The patch of the target that this binder covers is a mixed one: greasy aromatic side chains lie beside a cluster of acidic ones, with a short stretch of helix carrying lysines along one side. The target is a NUDIX-family hydrolase from Lachnospiraceae, possibly one domain of a longer protein. The binder is a minibinder of 66 residues. Everything reported here, structures and outcomes alike, was computed; nothing was measured in a laboratory.

Target sequence: MELLKKFDAQNYKDTTSVFEKYTIRGIIVRDGKIAMQCSKEGEYKIPGGGMEAGETYVEALAREVKEETGLFIIPEKAVELGEILEVRKDIFEDTKKFICHSLFYYCEETGEEAPIHLTKSEIAKGYCLKWATPQEIYDTNIAMEKDPWIIRDTAFIKMILDGKIAALHGIL

Starting binder sequence: MKKVKDLTFEERAKLAKKLAQAYLEEEGLEGASIAEKRKLAEIIFDELGSLPELDDIEFPDSMYEQ

This is the structural model for those sequences.
Amino acid sequence: MELLKKFDAQNYKDTTSVFEKYTIRGIIVRDGKIAMQCSKEGEYKIPGGGMEAGETYVEALAREVKEETGLFIIPEKAVELGEILEVRKDIFEDTKKFICHSLFYYCEETGEEAPIHLTKSEIAKGYCLKWATPQEIYDTNIAMEKDPWIIRDTAFIKMILDGKIAALHGIL
Amino acid sequence: MKKVKDLTFEERAKLAKKLAQAYLEEEGLEGASIAEKRKLAEIIFDELGSLPELDDIEFPDSMYEQ
Repeated sequence: MELLKKFDAQNYKDTTSVFEKYTIRGIIVRDGKIAMQCSKEGEYKIPGGGMEAGETYVEALAREVKEETGLFIIPEKAVELGEILEVRKDIFEDTKKFICHSLFYYCEETGEEAPIHLTKSEIAKGYCLKWATPQEIYDTNIAMEKDPWIIRDTAFIKMILDGKIAALHGIL
Repeated sequence: MKKVKDLTFEERAKLAKKLAQAYLEEEGLEGASIAEKRKLAEIIFDELGSLPELDDIEFPDSMYEQ
């Protein structure tokens, strides 16, 4: 998958082991708007998450999108958009280098919907599905972003706005 | 003193690590593995960032300063 951006803190020269993680994020479009998880404070997150044992990337994505938004994607039609890489010293263990691969896909939906099934922390944040334009997502998030995963998602949305995601031309 | 809701990502992580250590000491669980300690810190970190009843709680600066 094409590397779109690297957030490199360059603070890990004294680390001795690596913690490596993959997250899969889905871009689902209706009428020029993207399906987003929106917190009660109005902050936007792109639907997706980590892999469970035995899942392919698109299986993990389909599961997370369904749980978080109630939307069903068509995994065999998913289109790779690119990767954002985050590299830093792990915030919990000073001897570990943290590496996170965020893989972004364009997803077509089946049109079916299910009830959402959120984690306790997601419920507490008041996440709900909201359809928003890339410009609305960017403007909202840039005013309030402070967590790395929001900064990452906001950077991806900025690339969409700048026309840098070729596979989304004519779709957004 | 800062409120939990006003902490940066790094400050919240340091607070979570300190609270995890304090919990383990109070419970007599100082022998927990590195992995178990990390997992507890992650749980506390997630709660600090998501539970609104924690937003206005304040801690001394030593609990979160880098």

On the target, the aromatic part of the patch includes Phe19, Phe92, Phe98 and Trp149, with Ile91 and Pro148 close by. The acidic part comprises Asp90, Glu93, Asp94 and Asp147, and Arg88 adds a positive charge. The helical stretch offers Lys120, Ser121, Ala124 and Lys125. The starting binder could not be placed on this surface with any confidence, so its own contacts could not be read. Each round below tested one substitution on the incumbent, the best design so far.

## Round 1: K17E

The first substitution replaced Lys17, in the binder's first helix, with glutamate. Computed binding went down, and the starting design remained the incumbent. Neither version had a dependable pose, so no contact could be blamed. The swap did turn a positive charge negative, and with so many acidic residues on the target's patch, repulsion is a plausible reason.

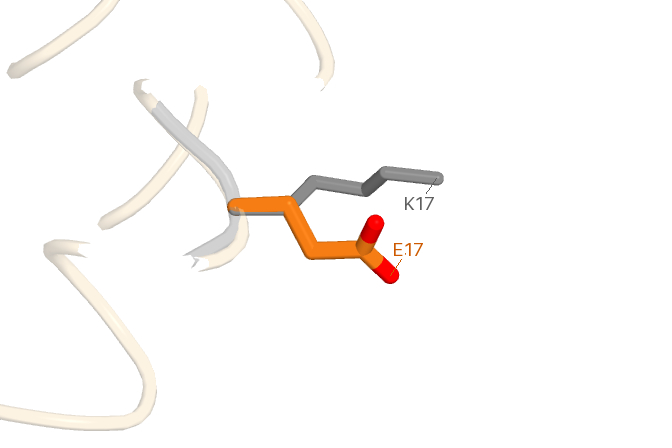
K17E in close-up, old side chain gray and new one orange; no target residue, which would be blue, is close enough to be drawn. In every panel, a dashed line is a polar contact in that particular model; a bond that most other predictions lack is treated as absent in the text.

## Round 2: A13V

Next, Ala13, also in the first helix, became valine, a modest gain in bulk with no change in charge. The modelled interface deteriorated, and the substitution was dropped. Again there was no trustworthy placement before or after. The extra size may have been unwelcome, but the contacts could not confirm it.

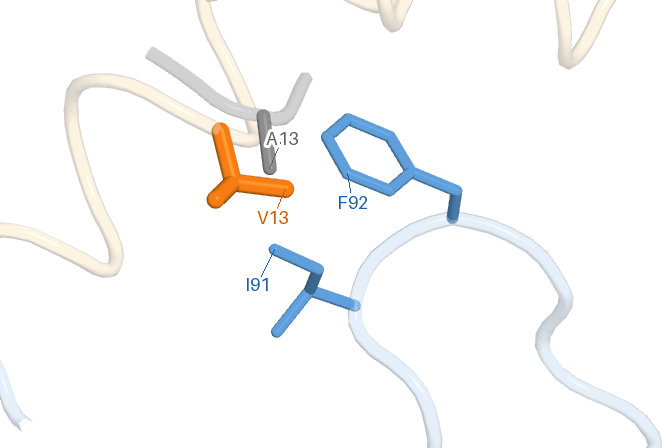
A13V in close-up, with Ile91 and Phe92 of the target.

## Round 3: S50A

Ser50, near the end of the binder's second helix, was changed to alanine, which removes a hydroxyl and leaves a small side chain. Computed binding stayed about level, so the incumbent was kept. The variant did have a readable pose, in which Ala50 rested against the target's Ser121 and Lys125. With no such pose for the serine version, it was unclear whether that contact was new. The two side chains are close in size, which may be why little changed.

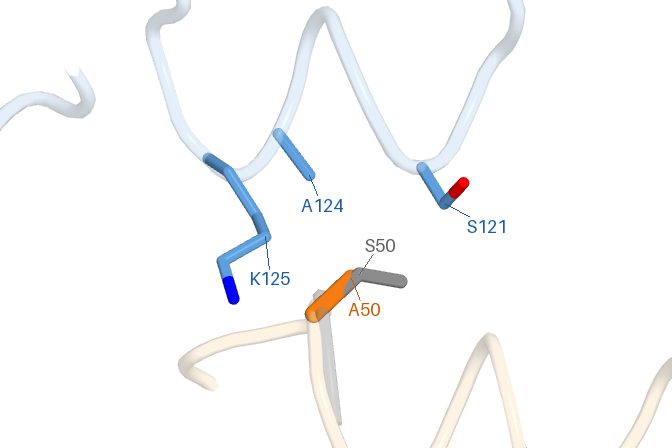
S50A in close-up, with Ser121, Ala124 and Lys125 of the target.

## Round 4: F45H

In the second helix, Phe45 was replaced by histidine, a smaller and more polar ring. The modelled interface neither improved nor deteriorated appreciably, and the incumbent stood. Since neither side chain could be placed reliably, the result did not show whether the phenylalanine mattered to the target.

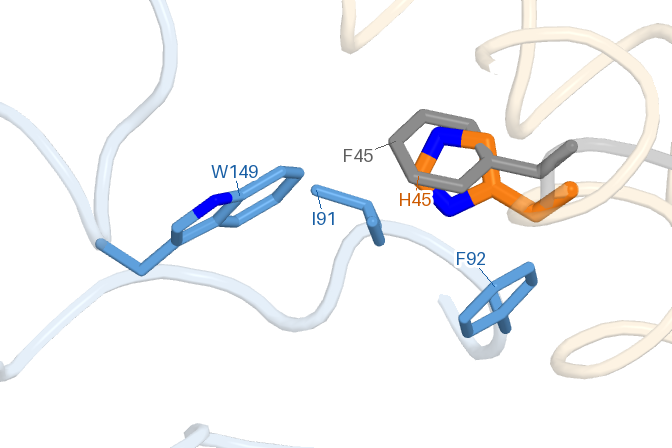
F45H in close-up, with Ile91, Phe92 and Trp149 of the target.

## Round 5: R38H

Arg38, in the second helix, also became histidine. Computed binding fell, and the arginine was retained. The poses were too uncertain to supply a contact-level explanation. Histidine is shorter than arginine and usually carries less positive charge, which could be a handicap beside an acidic patch.

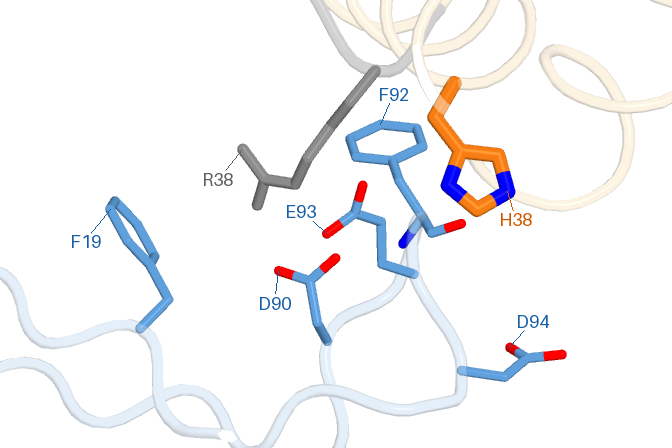
R38H in close-up, with Phe19, Asp90, Phe92, Glu93 and Asp94 of the target.

## Round 6: L7F

This substitution was in the loop ahead of the first helix, where Leu7 became phenylalanine. The outcome was a near tie, and the incumbent stayed in place. Both residues are hydrophobic, the new one larger and aromatic. No reliable contact with the target was seen for either, so the contacts gave no reason to expect a gain or a loss.

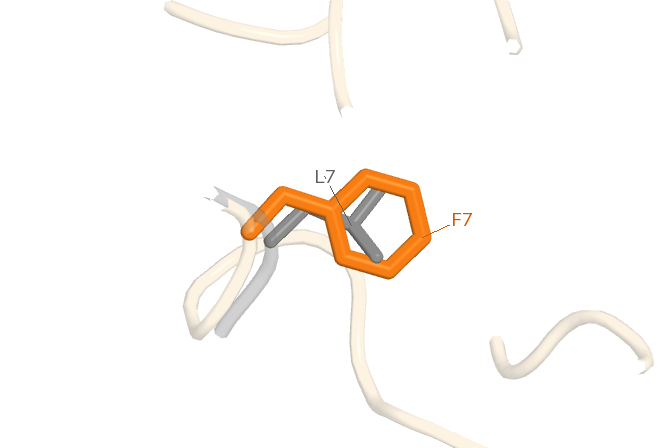
L7F in close-up; no target residue is close enough to be drawn.

## Round 7: L51F

Leu51, in the loop just after the second helix, was exchanged for phenylalanine. The modelled interface improved, and L51F was carried forward as the new incumbent. The leucine had no dependable placement, whereas Phe51 lay against Ala124 on the target's helix. A larger hydrophobic side chain can cover more of a small residue like alanine, which may account for the gain.

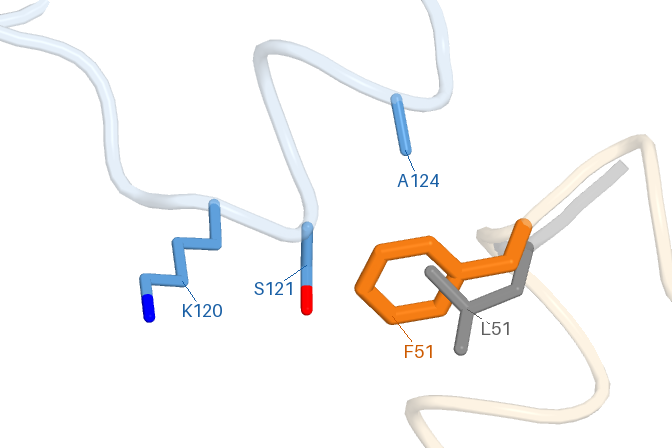
L51F in close-up, with Lys120, Ser121 and Ala124 of the target.

## Round 8: A13G

Position 13 came up again, this time with alanine giving way to glycine, the smallest residue of all. Computed binding went up, so A13G joined L51F in the incumbent. The contacts alone would not have suggested it: Ala13 had rested on the target's Ile91, while Gly13 made only faint contact with Ile91 and Phe92. Glycine often loosens a helix, too. One inference, in keeping with the earlier valine result, is that space is tight here and less bulk is easier to accommodate.

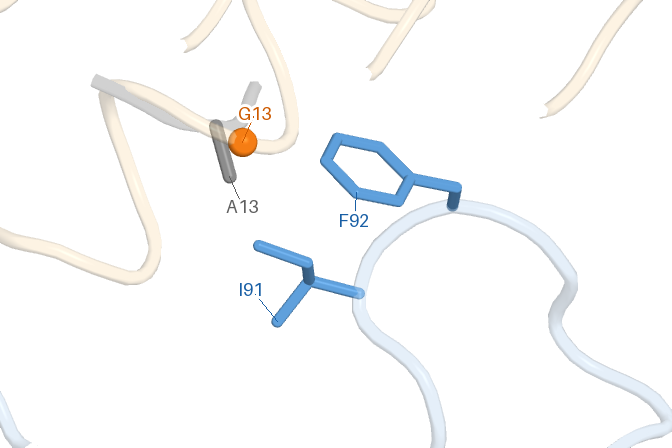
A13G in close-up, with Ile91 and Phe92 of the target.

## Round 9: S50M

Methionine was placed at position 50, exchanging a small polar side chain for a long hydrophobic one. The modelled interface deteriorated sharply, and Ser50 stayed. In the incumbent, that serine sat against Ser121 and Lys125 of the target. With methionine the pose was no longer dependable, so no replacement contacts could be read. The added length was probably too much for a spot that a small residue had filled.

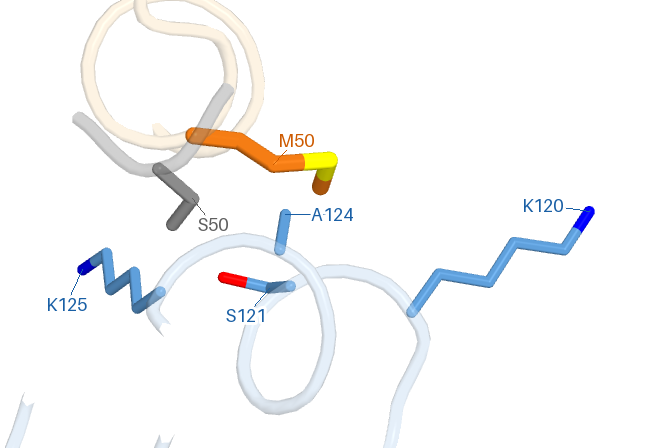
S50M in close-up, with Lys120, Ser121, Ala124 and Lys125 of the target.

## Round 10: F9E

Phe9, at the beginning of the first helix, was changed to glutamate. Computed binding dropped by a wide margin, and the substitution was rejected. Phe9 had been packed among four target residues: Arg88, Ile91, Pro148 and Trp149. The glutamate variant had no trustworthy pose. A charged side chain is a poor stand-in for an aromatic one in largely hydrophobic company, which likely explains much of the loss.

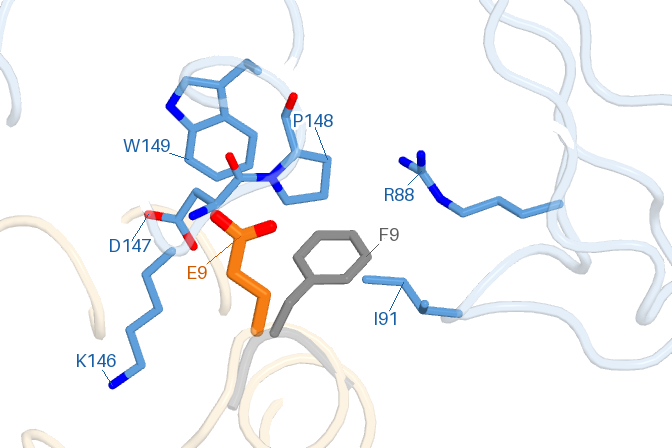
F9E in close-up, with Arg88, Ile91, Lys146, Asp147, Pro148 and Trp149 of the target.

## Round 11: S50F

Position 50 then received phenylalanine, larger still than serine and aromatic. The result was a large fall in computed binding, and the incumbent was unchanged. Phe50 touched the same two target residues as the serine, Ser121 and Lys125, so the contact list at this position showed no loss. Nearby, however, the binder's Asp46 gave up its hydrogen bond to Ser121. The bulky ring may have disturbed its surroundings.

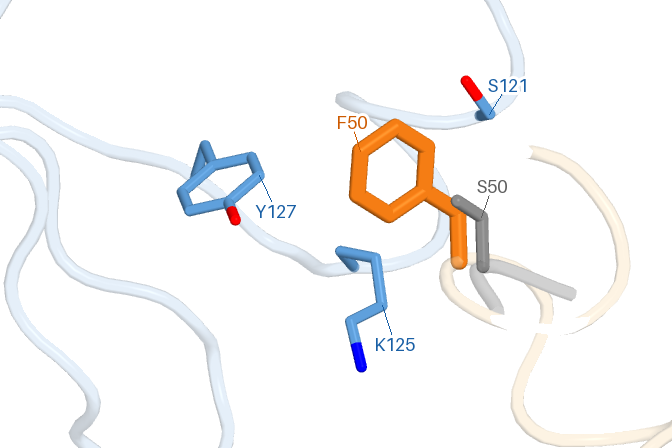
S50F in close-up, with Ser121, Lys125 and Tyr127 of the target.

## Round 12: F9P

Proline replaced Phe9 in this round. The modelled interface was far worse for it, and Phe9 was kept. The contacts with Arg88, Ile91, Pro148 and Trp149 could not be recovered in any dependable pose. Proline is hydrophobic, but it is smaller than phenylalanine and has no aromatic ring, so it probably could not fill the same space.

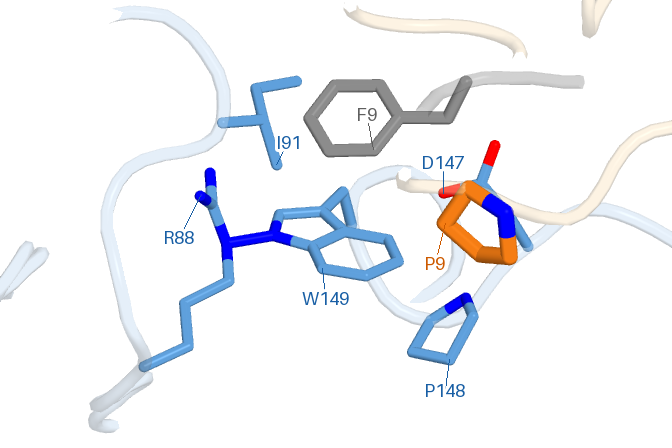
F9P in close-up, with Arg88, Ile91, Asp147, Pro148 and Trp149 of the target.

## Round 13: F9M

A third substitution at position 9 tried methionine, which is hydrophobic and fairly large but not aromatic. Computed binding again went down heavily, leaving the incumbent as it was. This time the pose was readable: Met9 still packed against Arg88, Ile91 and Pro148 but no longer met Trp149. The missing aromatic contact with that tryptophan is a reasonable suspect.

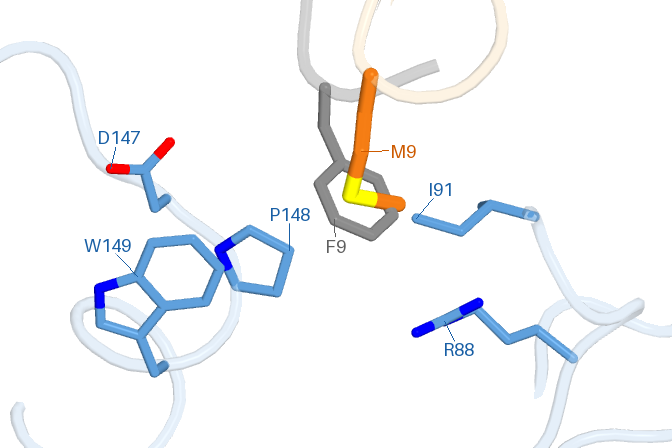
F9M in close-up, with Arg88, Ile91, Asp147, Pro148 and Trp149 of the target.

## Round 14: S50V

Valine, branched and only moderately larger than serine, was tested at position 50. The modelled interface deteriorated, though less severely than with methionine or phenylalanine, and Ser50 held its place. Val50 kept the contacts with Ser121 and Lys125, so the contact list did not explain the drop. Size remains the likeliest reason, since even this modest increase carried a cost.

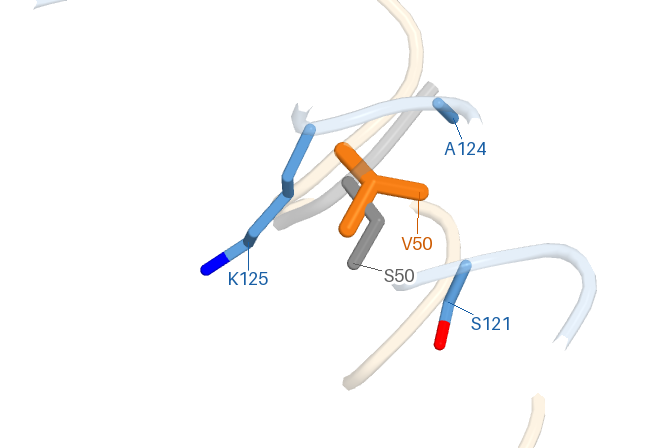
S50V in close-up, with Ser121, Ala124 and Lys125 of the target.

## Round 15: R38V

Arg38 was replaced by valine, removing both its length and its charge. Computed binding fell steeply, and the arginine was kept. In the incumbent, Arg38 did double duty: it packed against Phe19 and Phe92 and formed salt bridges with Asp90 and Glu93. The valine variant had no reliable pose. Valine cannot form a salt bridge, and that is probably a large part of the loss.

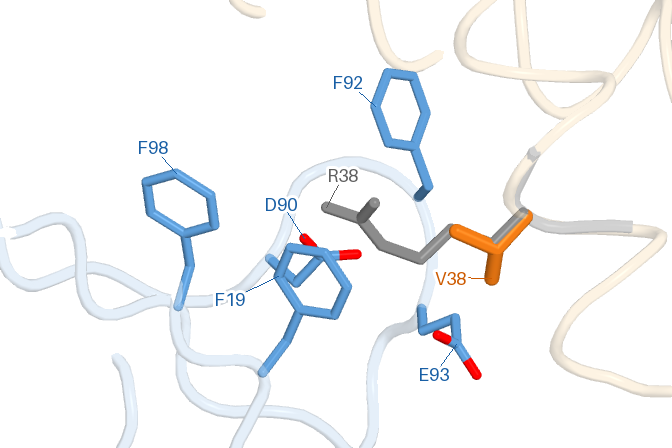
R38V in close-up, with Phe19, Asp90, Phe92, Glu93 and Phe98 of the target.

## Round 16: A41Y

In the second helix, small Ala41 became tyrosine, a big aromatic residue. The computed outcome was about even, so the incumbent did not change. Both side chains packed against the target's Phe92. Around them, the binder's Lys17 gained a salt bridge with Glu93 while Arg38 lost its own to the same residue. One charged contact replacing another may be why the balance hardly moved.

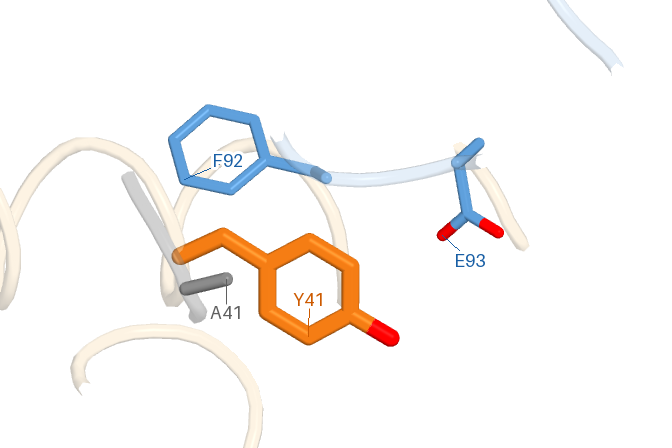
A41Y in close-up, with Phe92 and Glu93 of the target.

## Round 17: D46Y

Asp46, one turn before Ser50 in the second helix, was also changed to tyrosine. The modelled interface deteriorated, and the substitution was not adopted. Asp46 had hydrogen-bonded to Ser121; Tyr46 packed on Trp149 instead. The salt bridge between the binder's Arg38 and Glu93 disappeared as well. The new aromatic contact apparently did not make up for the two polar ones.

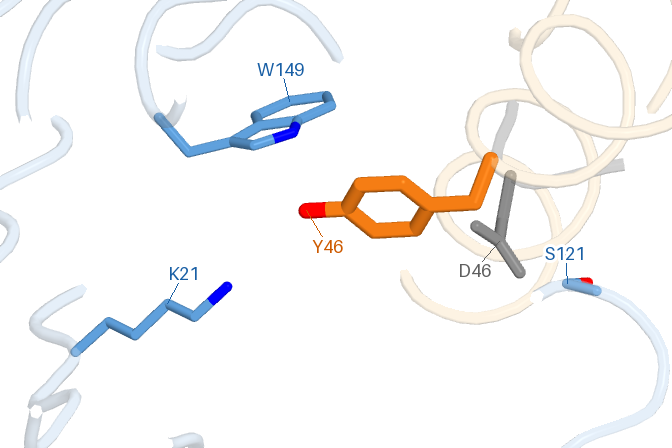
D46Y in close-up, with Lys21, Ser121 and Trp149 of the target.

## Round 18: K17M

Lys17 was revisited, with methionine taking its place. Computed binding went up by a large margin, and K17M was carried forward into the incumbent. The lysine had packed on Phe92 and hydrogen-bonded to that residue's backbone. Met17 lost the hydrogen bond but kept the packing, and the binder's Lys14 gained a salt bridge with Asp94. An uncharged, hydrophobic side chain probably suits Phe92 better, though the new salt bridge may have contributed.

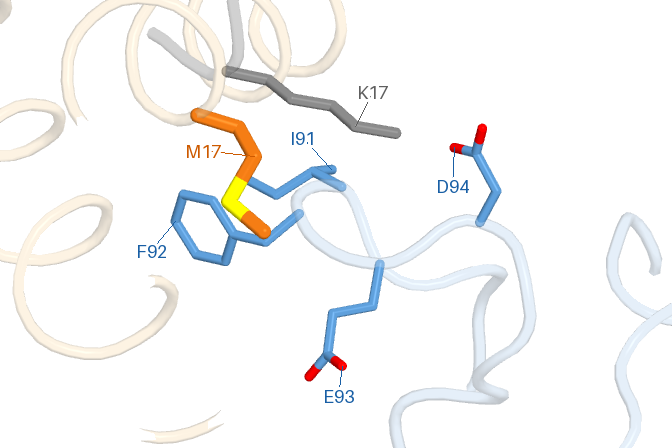
K17M in close-up, with Ile91, Phe92, Glu93 and Asp94 of the target.

## Round 19: S50A

Alanine was tried again at position 50, now in the improved background. Computed binding was essentially unchanged, and the serine stayed. Ala50 kept the contacts with Ser121 and Lys125, while the binder's Asp46 gained a salt bridge with Lys125. That extra contact brought no clear benefit. As before, the similar size of the two residues fits the tie.

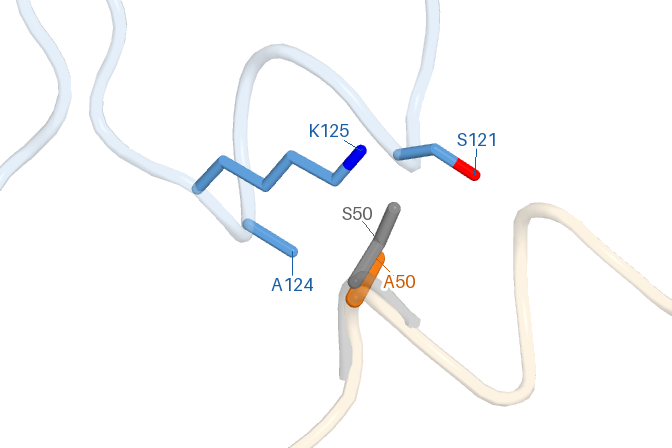
S50A in close-up, with Ser121, Ala124 and Lys125 of the target.

## What this surface asks for

The best design overall was the incumbent from round 18, carrying L51F, A13G and K17M. It was predicted to be far better than the starting design, with a confidently modelled interface.

Final binder sequence: MKKVKDLTFEERGKLAMKLAQAYLEEEGLEGASIAEKRKLAEIIFDELGSFPELDDIEFPDSMYEQ

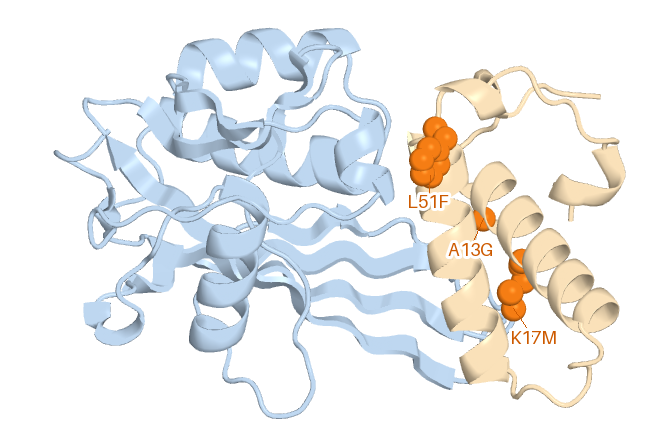
The whole final complex, target pale blue and binder pale orange, with the changed side chains as orange spheres.

The predictions favored an aromatic residue at position 9, where Phe9 sat among Arg88, Ile91, Pro148 and Trp149; glutamate, proline and methionine all cost heavily. At position 38 they favored a long, positively charged side chain that could reach Asp90 and Glu93 while packing on Phe19 and Phe92. Histidine was worse there and valine much worse.

Position 17, facing Phe92, did best with a hydrophobic side chain. Methionine beat lysine, and glutamate had fallen below lysine in the starting design. Position 13 favored the least bulk, with glycine ahead of alanine and valine behind it, although the valine was tested before the pose was dependable. Position 50, against Ser121 and Lys125, also called for something small: serine and alanine were equivalent, while valine, methionine and phenylalanine all lost ground. Next to it, position 51 gained from phenylalanine, which in the final model reached Lys120, Ser121 and Ala124.

Other positions carry more doubt. Asp46 was better than tyrosine, but that substitution also coincided with the loss of a salt bridge elsewhere. Position 41 tolerated either alanine or tyrosine. Phe45 packed on Ile91, Phe92 and Trp149 in the final model, yet its only test, with histidine, was a tie made before the pose could be trusted. Arg12 and Lys14 formed salt bridges with Asp147 and Asp94, but neither was ever substituted.

Taken together, the predictions favor aromatic or hydrophobic side chains over Phe92 and Trp149, positive charge opposite the acidic loops, and small residues where the binder's helices run close to the target. They advise against negative charge at positions 9 and 17, and against added bulk at positions 13 and 50.